# Shaping a nanobody against Moraxella glutamate 5-kinase

The target is glutamate 5-kinase from Moraxella, possibly a single domain of it, and the binder is a nanobody (VHH) of 121 residues. All structures and effects described here come from computation, and none has been measured in an experiment.

Target sequence: MNNEITNEIATAFDSDLKDAVKPFTGERNSVLNGGLDDWLGESINTATAHYSGRGVFSRFSAKEVNDTILASDVKLICLQSEVSDTPQIDDVINGFRVVAINKDPADVSYTIQLRQV

Starting nanobody: QVQLVESGGGLVQAGGSLRLSCAASGYTSSIVRVGWFRQAPGKEREGVAAMEWSSGSTLYADSVKGRFTISRDKGKNTVYLQMDSLKPEDTATYYCAAITRTSPYTYKAHWGQGTQVTVSS

Structure prediction before any mutation:
Amino acid sequence: MNNEITNEIATAFDSDLKDAVKPFTGERNSVLNGGLDDWLGESINTATAHYSGRGVFSRFSAKEVNDTILASDVKLICLQSEVSDTPQIDDVINGFRVVAINKDPADVSYTIQLRQV
Amino acid sequence: QVQLVESGGGLVQAGGSLRLSCAASGYTSSIVRVGWFRQAPGKEREGVAAMEWSSGSTLYADSVKGRFTISRDKGKNTVYLQMDSLKPEDTATYYCAAITRTSPYTYKAHWGQGTQVTVSS
């Protein structure tokens, strides 16, 4: 069932909305597990993982803007099957910080709220 | 932005137990790691135990393995250090520490004021 819904959405991305669909790169920085000294702040070792995807970038409407969604935020809608990893809050997608991630009820897409860093 | 307050220190006889608490307040949703450090007079500060906040994964100094247990209560934003089978060598000021993410690529360490633990022989 999820495969059929995912295929229908992917077909729409490829056939009817192809000029609106853009590739993106996601980055996730994390603190590496190391010795106890890695926990002291100024000597923190980190690594950055990368992933990729395709999606539609847009703005939030004035009706959507509120205490947590800013007019300057970017909305990214993508199929879960079109992203090579699971996006997480505080990832960076195309230079924007991920501040929220919502899934549709059928669990086939992400709606991602992006904010300038 | 994050404040850490330790409690639970004191005087205890060798072989005894103490439980230290560290209450975190402020912007605690940004905490990624927590830990306990200690410093005895005339010595450098050393790590005792640490925990990754989300997963609960832990790390201990060899000198305390099997005797000390770090834990947390996410709902109360509190970190604990259970210290059992205490030795005079454990005498030190114990500090709670947290690492927060301040941006997607930057982190900051926060330290409590410390609580004294004295283990008498």
């Amino acid at each position: 069932m999820n495969n059929e819904i995912t295929n229908e959405i992917a077909t729409a991305f490829d056939s009817d909305l192809k000029d609106a669909v853009k590739p993106f790169t996601g980055e996730r920085n994390s603190v590496l597990n190391g010795g106890l000294d890695d926990w002291l702040g100024e000597s923190i070792n980190t690594a950055t993982a990368h992933y990729s995807g395709r999606g539609v970038f847009s703005r939030f409407s004035a009706k959507e803007v509120n205490d947590t969604i800013l007019a300057s935020d970017v909305k990214l809608i993508c199929l879960q099957s079109e992203v090579s990893d699971t996006p997480q809050i505080d990832d960076v997608i195309n230079g924007f910080r991920v501040v929220a991630i919502n899934k549709d009820p059928a669990d086939v897409s992400y709606t991602i709220q992006l904010r300038q860093v | 932005q994050v404040q850490l307050v330790e409690s639970g220190g004191g005087l205890v006889q060798a072989g005894g137990s103490l439980r230290l608490s560290c209450a975190a307040s402020g912007y605690t949703s940004s905490i990624v790691r927590v830990g306990w450090f200690r410093q005895a007079p005339g010595k450098e500060r050393e790590g005792v135990a640490a925990m990754e906040w989300s997963s609960g994964s832990t790390l201990y100094a060899d000198s305390v393995k099997g005797r000390f247990t770090i834990s947390r209560d996410k709902g109360k934003n509190t970190v604990y250090l259970q210290m059992d089978s205490l030795k005079p060598e454990d005498t030190a000021t114990y500090y709670c520490a947290a690492i927060t993410r301040t941006s997607p690529y930057t982190y900051k360490a926060h330290w409590g004021q410390g609580t004294q633990v004295t283990v008498s022989s």

The site on the target includes helical residues L36, W39 and L40, strand residues E27, N29, S30, V31, T46, D90, V92 and R97, and loop residues L32, N33, G35 and I44. The nanobody meets it with its three binding loops, CDR1, CDR2 and CDR3, and part of its framework. Numbering runs sequentially along each chain, without an antibody numbering scheme.

Each mutant is built from, and compared with, the best design so far, called the parent sequence.

## CDR3 and the surface around target V31 and W39

What does the CDR3 substitution Y107→F do?

Result: It is expected to enhance affinity. The tyrosine hydrogen-bonds to the side chain and backbone of target N29 and packs against target V31 and T46. Phenylalanine gives up those bonds but lies against a broader stretch of the target: N29, S30, V31, I44 and T46. Binder I99 also reaches target V31, and the backbone of binder P104 now bonds to target N29, although binder A50 loses touch with target W39. Losing the hydroxyl probably lets the ring settle better on this partly nonpolar surface. The mutant becomes the parent sequence.

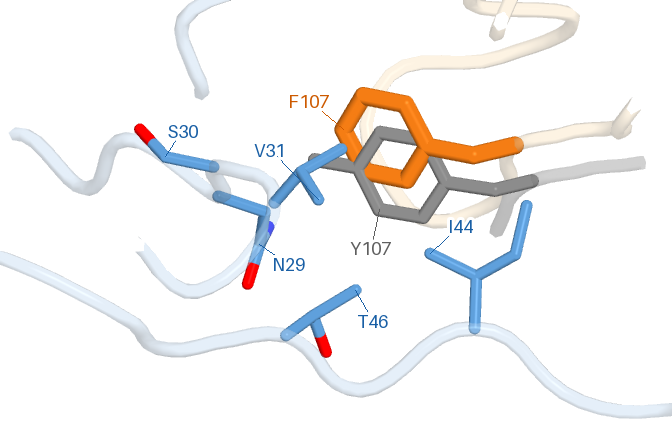
Y107→F beside target N29, S30, V31, I44 and T46, with the old side chain in gray, the new one in orange and target residues in blue. Dashes in these pictures mark polar contacts in a single prediction; the text counts only contacts that most of the models share.

How does A109→I, also in CDR3, affect the interface?

Result: Predicted affinity rises. Alanine only grazes target I44, whereas isoleucine packs against both I44 and W39. Binder A50 regains contact with target W39, while binder I99 loses target I44. The larger hydrocarbon side chain seems to fill space between two hydrophobic target residues. I109 joins F107 in the parent sequence.

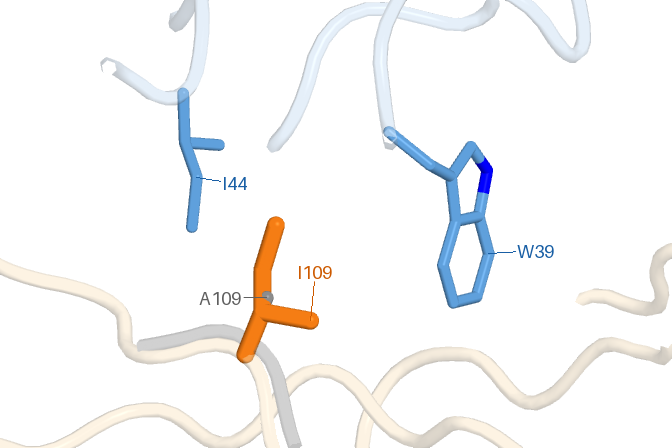
A109→I with target W39 and I44.

What happens with R33→W and G35→F in CDR1, A50→S in CDR2 and I99→F in CDR3?

Result: Predicted affinity falls sharply, and the parent sequence stays. Binder R33 hydrogen-bonds to the backbone of target V31 and L32, and tryptophan keeps only the V31 bond. Binder F35 gains contact with target W39 and F99 adds target I44, but S50 no longer touches W39. Binder A97 also loses target W39, and F107 loses target S30 and T46. The new aromatic rings may crowd this region, though no substitution can be blamed individually.

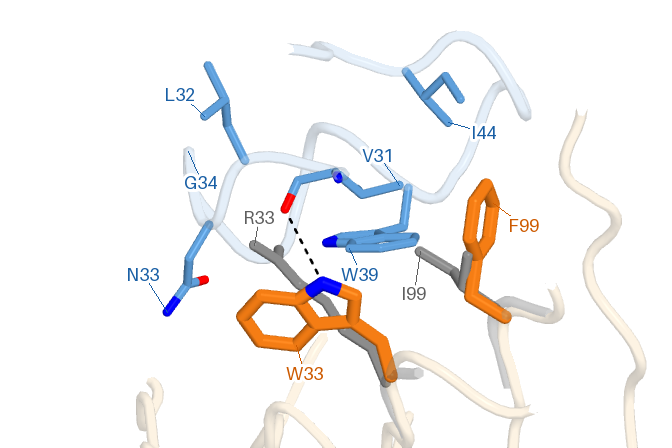
R33→W and I99→F near target V31, L32, N33, W39 and I44.

## The CDR3 tip and its supporting residues

What is the effect of P104→S at the tip of CDR3?

Result: The substitution is predicted to be neutral. Proline packs against target D90, V92 and R97, and its backbone bonds to target N29. Serine trades these contacts for a hydrogen bond to the backbone of target D90. That bond may offset the losses, or the proline's packing may contribute little. The parent sequence keeps P104.

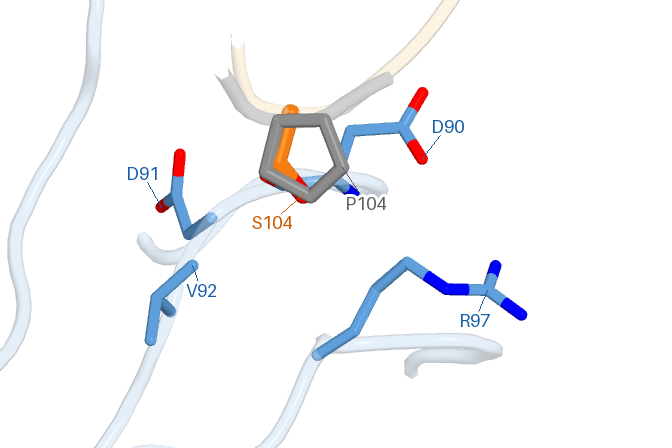
P104→S with target D90, D91, V92 and R97.

How does a mutant fare with R33→Y and G35→D in CDR1 plus R101→I and Y105→R in CDR3?

Result: The predicted effect is strongly negative. No reliable binding arrangement emerges, so only the old contacts can be described. In the parent sequence, R33 bonds to the backbone of target V31 and L32, R101 to the backbone of target N29, and Y105 to target E27. All of these side chains are replaced, and binder position 35 gains a charge near target W39. Any of these changes could matter, and none is kept.

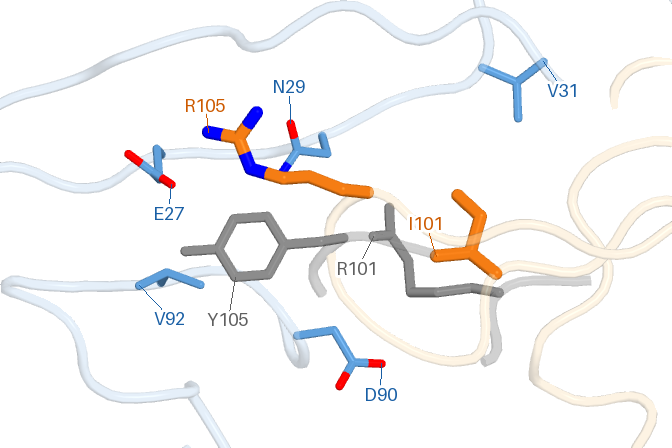
R101→I and Y105→R, laid onto the parent sequence's pose, with target E27, N29, V31, D90 and V92.

What about R33→P and G35→N in CDR1 together with F107→V and K108→R in CDR3?

Result: This combination is expected to reduce affinity greatly, and it is set aside. Again the nanobody cannot be placed with confidence. Proline cannot donate the hydrogen bonds that R33 makes, and valine is much smaller than the F107 ring. Binder G35 and K108 only brush the target in the parent sequence. Changes at positions 33 and 107 are plausible causes, but the mutant does not separate them from the others.

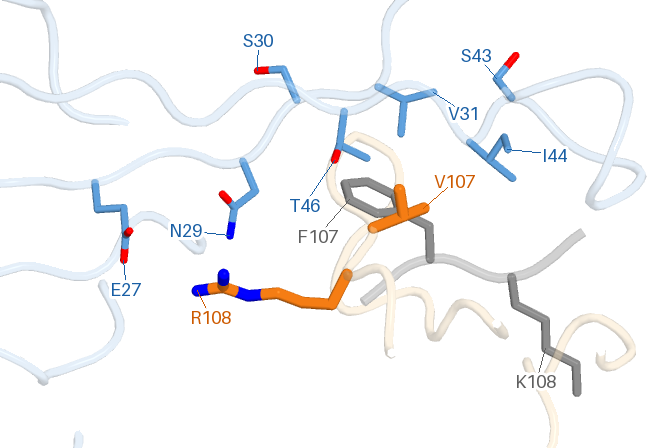
F107→V and K108→R near target N29, S30, V31, I44 and T46.

What does R101→P do on its own in CDR3?

Result: Predicted affinity decreases steeply. Arginine bonds to the backbone of target N29 and lies against the acidic target D90, while the proline mutant has no dependable pose. Proline removes the long, positively charged side chain and restricts the backbone, so it may also distort the loop. R101 stays.

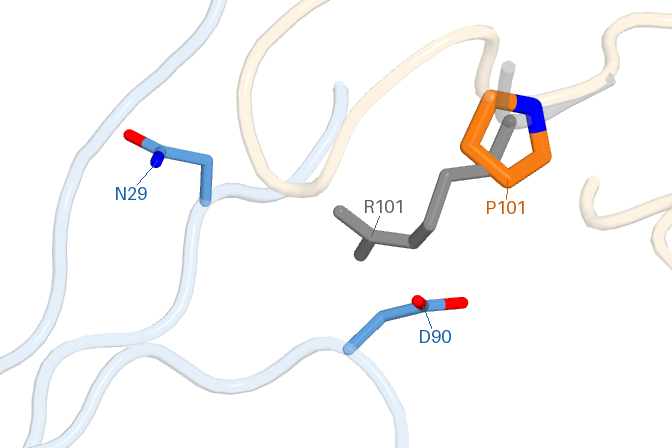
R101→P, laid onto the parent sequence's pose, with target N29 and D90.

How do I99→T, P104→V, F107→Y and I109→L act together in CDR3?

Result: They are predicted to be highly deleterious, and the parent sequence is unchanged. The mutant yields no trustworthy complex. Threonine puts a polar group where I99 meets target V31 and W39, leucine alters the branching beside target W39 and I44, and valine removes the proline's constraint on the loop. Tyrosine at 107 is the less favorable residue in the earlier comparison, but the starting design docks with it, so it is unlikely to explain the whole loss.

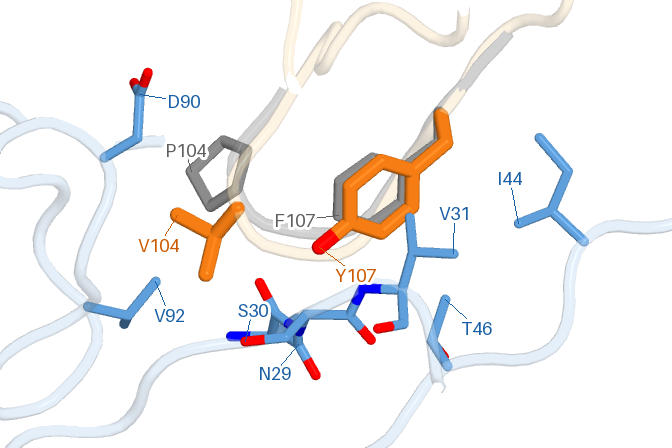
F107→Y and P104→V, laid onto the parent sequence's pose, with target N29, S30, V31, I44, T46, D90 and V92.

What follows from R101→S?

Result: Predicted affinity falls, though less than with proline. Serine makes no lasting contact with the target, so this position's bond to target N29 and its contact with target D90 both disappear. Because serine does not impose proline's backbone restriction, the loss suggests that arginine's reach and charge matter in themselves. The parent sequence retains R101.

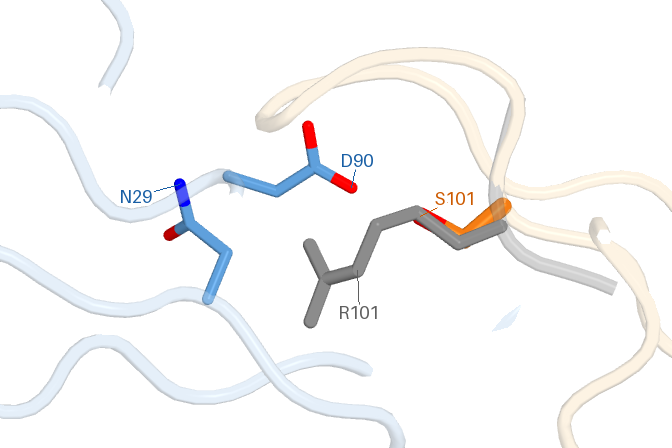
R101→S with target N29 and D90.

## Around the target helix

What does I109→V change in CDR3?

Result: The predicted effect is negative. Valine, one carbon smaller, still packs against target I44 but no longer against W39. As with the original alanine, the side chain appears too short to span them. Isoleucine is kept.

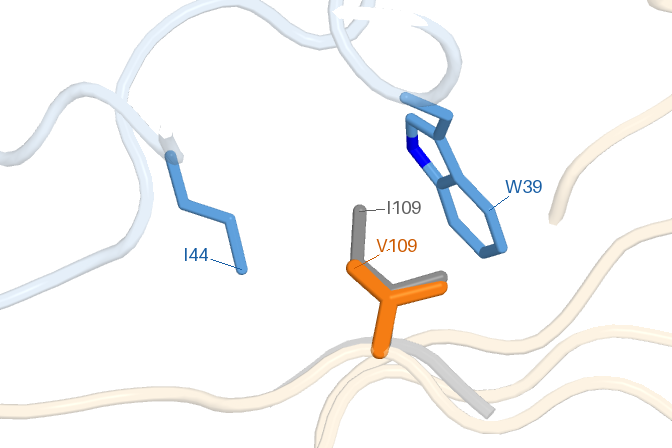
I109→V with target W39 and I44.

What is the combined effect of V32→L in CDR1, A50→E and S55→D in CDR2, and T102→I in CDR3?

Result: Predicted affinity increases. Binder A50 simply packs against target W39, whereas glutamate hydrogen-bonds to target N33 and W39 and packs against L36. A carboxylate suits the NH groups of asparagine and tryptophan side chains. Binder position 32 only skims target V31 before and after, and positions 55 and 102 make no consistent contact. The contacts make E50 the likeliest contributor, but it is never tested alone. All four substitutions enter the parent sequence.

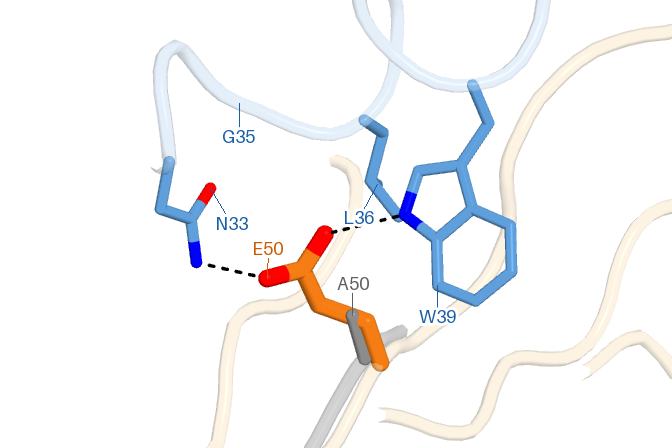
A50→E with target N33, G35, L36 and W39.

How does the CDR3 substitution I109→P fare?

Result: It is predicted to be deleterious and is not kept. Like valine, proline holds on to target I44 and loses W39. Binder I99 picks up target I44, but binder E50 loses its bond to target N33. The pattern again suggests that position 109 needs to reach W39.

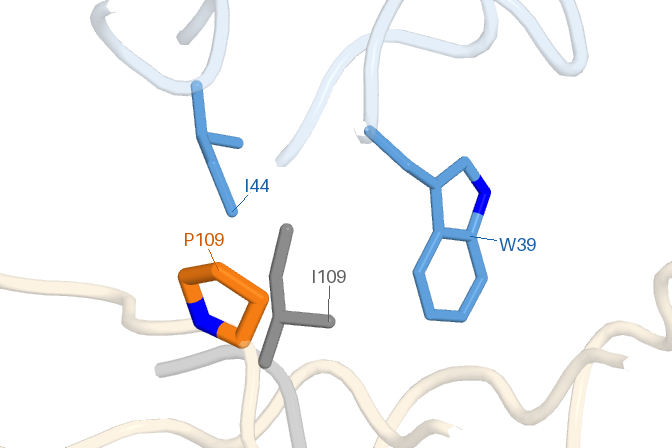
I109→P with target W39 and I44.

What happens with L59→W in CDR2?

Result: Predicted affinity decreases. Leucine packs against target L36, a good hydrophobic match, while tryptophan rests on the polar target N33 instead. Binder E50 loses its bond to target N33, and framework W111 loses target L40. The bulky ring may shift how the nanobody sits on the helix. L59 remains in the parent sequence.

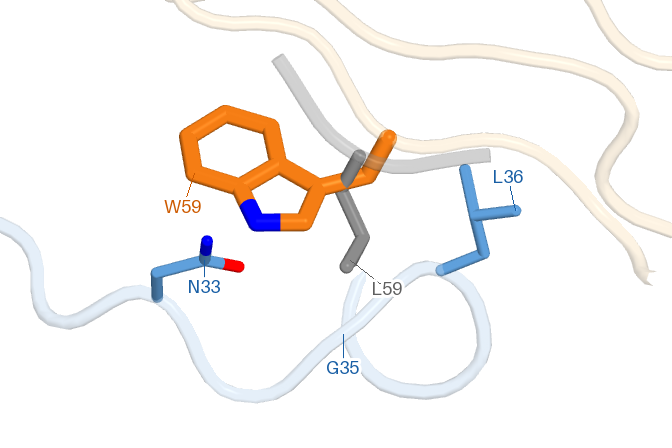
L59→W with target N33, G35 and L36.

## The target strands and the edge of the site

What does P104→F do at the CDR3 tip?

Result: It is expected to reduce affinity. Phenylalanine keeps the backbone bond to target N29 and the contact with V92, loses R97, and adds packing against target E27, R28 and N29. Meanwhile binder Y105 loses target V92, and F107 loses target S30. Since serine is tolerated here, the ring probably costs more by displacing its neighbors than it gains on a polar surface. Proline stays.

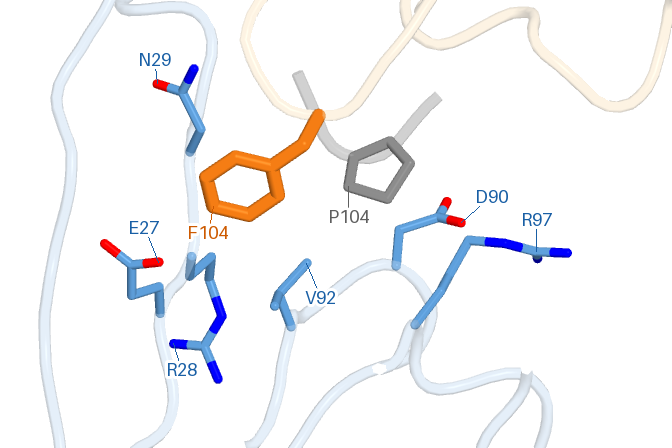
P104→F with target E27, R28, N29, D90, V92 and R97.

What is the effect of V34→I in CDR1?

Result: Predicted affinity is essentially unchanged. Both valine and isoleucine make only glancing contact with target W39, so the extra carbon seems to add nothing to the interface. The parent sequence keeps V34.

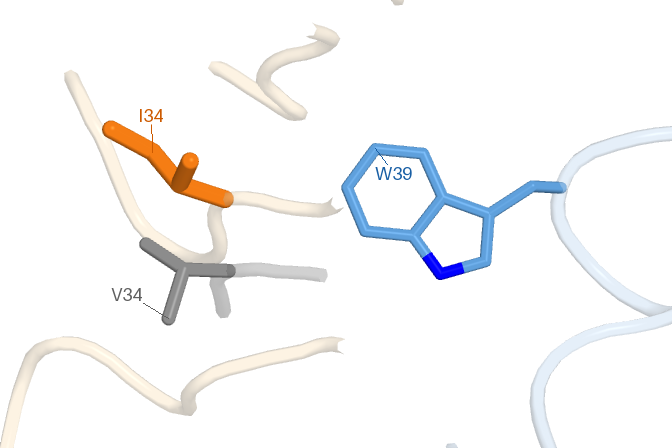
V34→I with target W39.

How does F107→L in CDR3 compare?

Result: Predicted affinity falls, and the substitution is dropped. Leucine retains target I44 and T46 but loses N29, S30 and V31. Binder Y105 gains contact with target N29, yet R33 loses its packing on target N33, E50 its bond to N33, and P104 its backbone bond to N29. Hydrophobicity alone appears insufficient, and the broad, flat ring probably helps seat the surrounding residues.

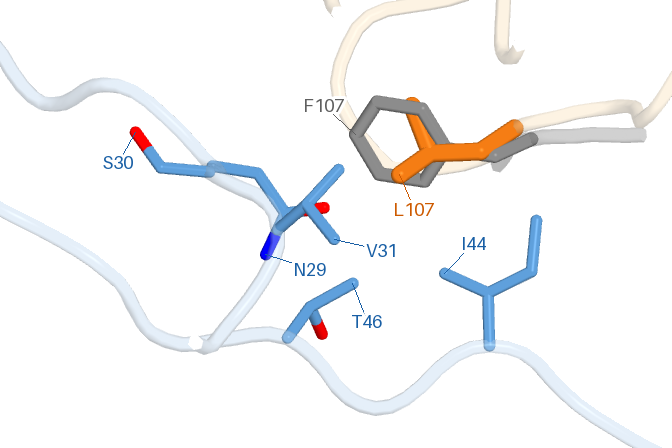
F107→L with target N29, S30, V31, I44 and T46.

## What the target asks of a binder

The best design carries V32→L, A50→E, S55→D, T102→I, Y107→F and A109→I. Its predicted affinity is much higher than that of the starting nanobody, and confidence in its modelled interface is moderate.

Final nanobody: QVQLVESGGGLVQAGGSLRLSCAASGYTSSILRVGWFRQAPGKEREGVAEMEWSDGSTLYADSVKGRFTISRDKGKNTVYLQMDSLKPEDTATYYCAAITRISPYTFKIHWGQGTQVTVSS

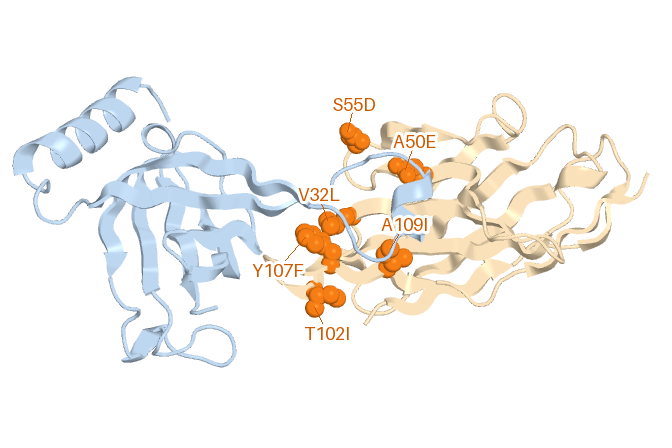
The final complex, with the target in pale blue, the binder in pale orange and side chains that differ from the start as orange spheres.

The predictions favor well-fitted hydrophobic side chains around target V31, W39 and I44. Binder position 107 does best with phenylalanine, ahead of tyrosine or leucine, and position 109 with isoleucine, which reaches both W39 and I44. Binder A97 and I99 add to this packing, L59 covers target L36, and framework F37, R45 and W111 lie against target L40.

Around that core, the predictions favor long polar side chains. Arginine at binder position 101, reaching target N29 and D90, has the clearest support. Binder E50 bonds to target N33 and W39, R33 to the backbone of target V31 and L32, and Y105 to target E27, but these three are only changed in combinations, so their individual value is less certain.

Binder position 104 tolerates serine and position 34 tolerates isoleucine, without predicted gain. The modelled outcomes argue against shortening the side chains at 101, 107 or 109, against large rings at 59 or 104, and against replacing several contact residues at once. New contacts appear worthwhile only when the neighboring residues keep most of theirs.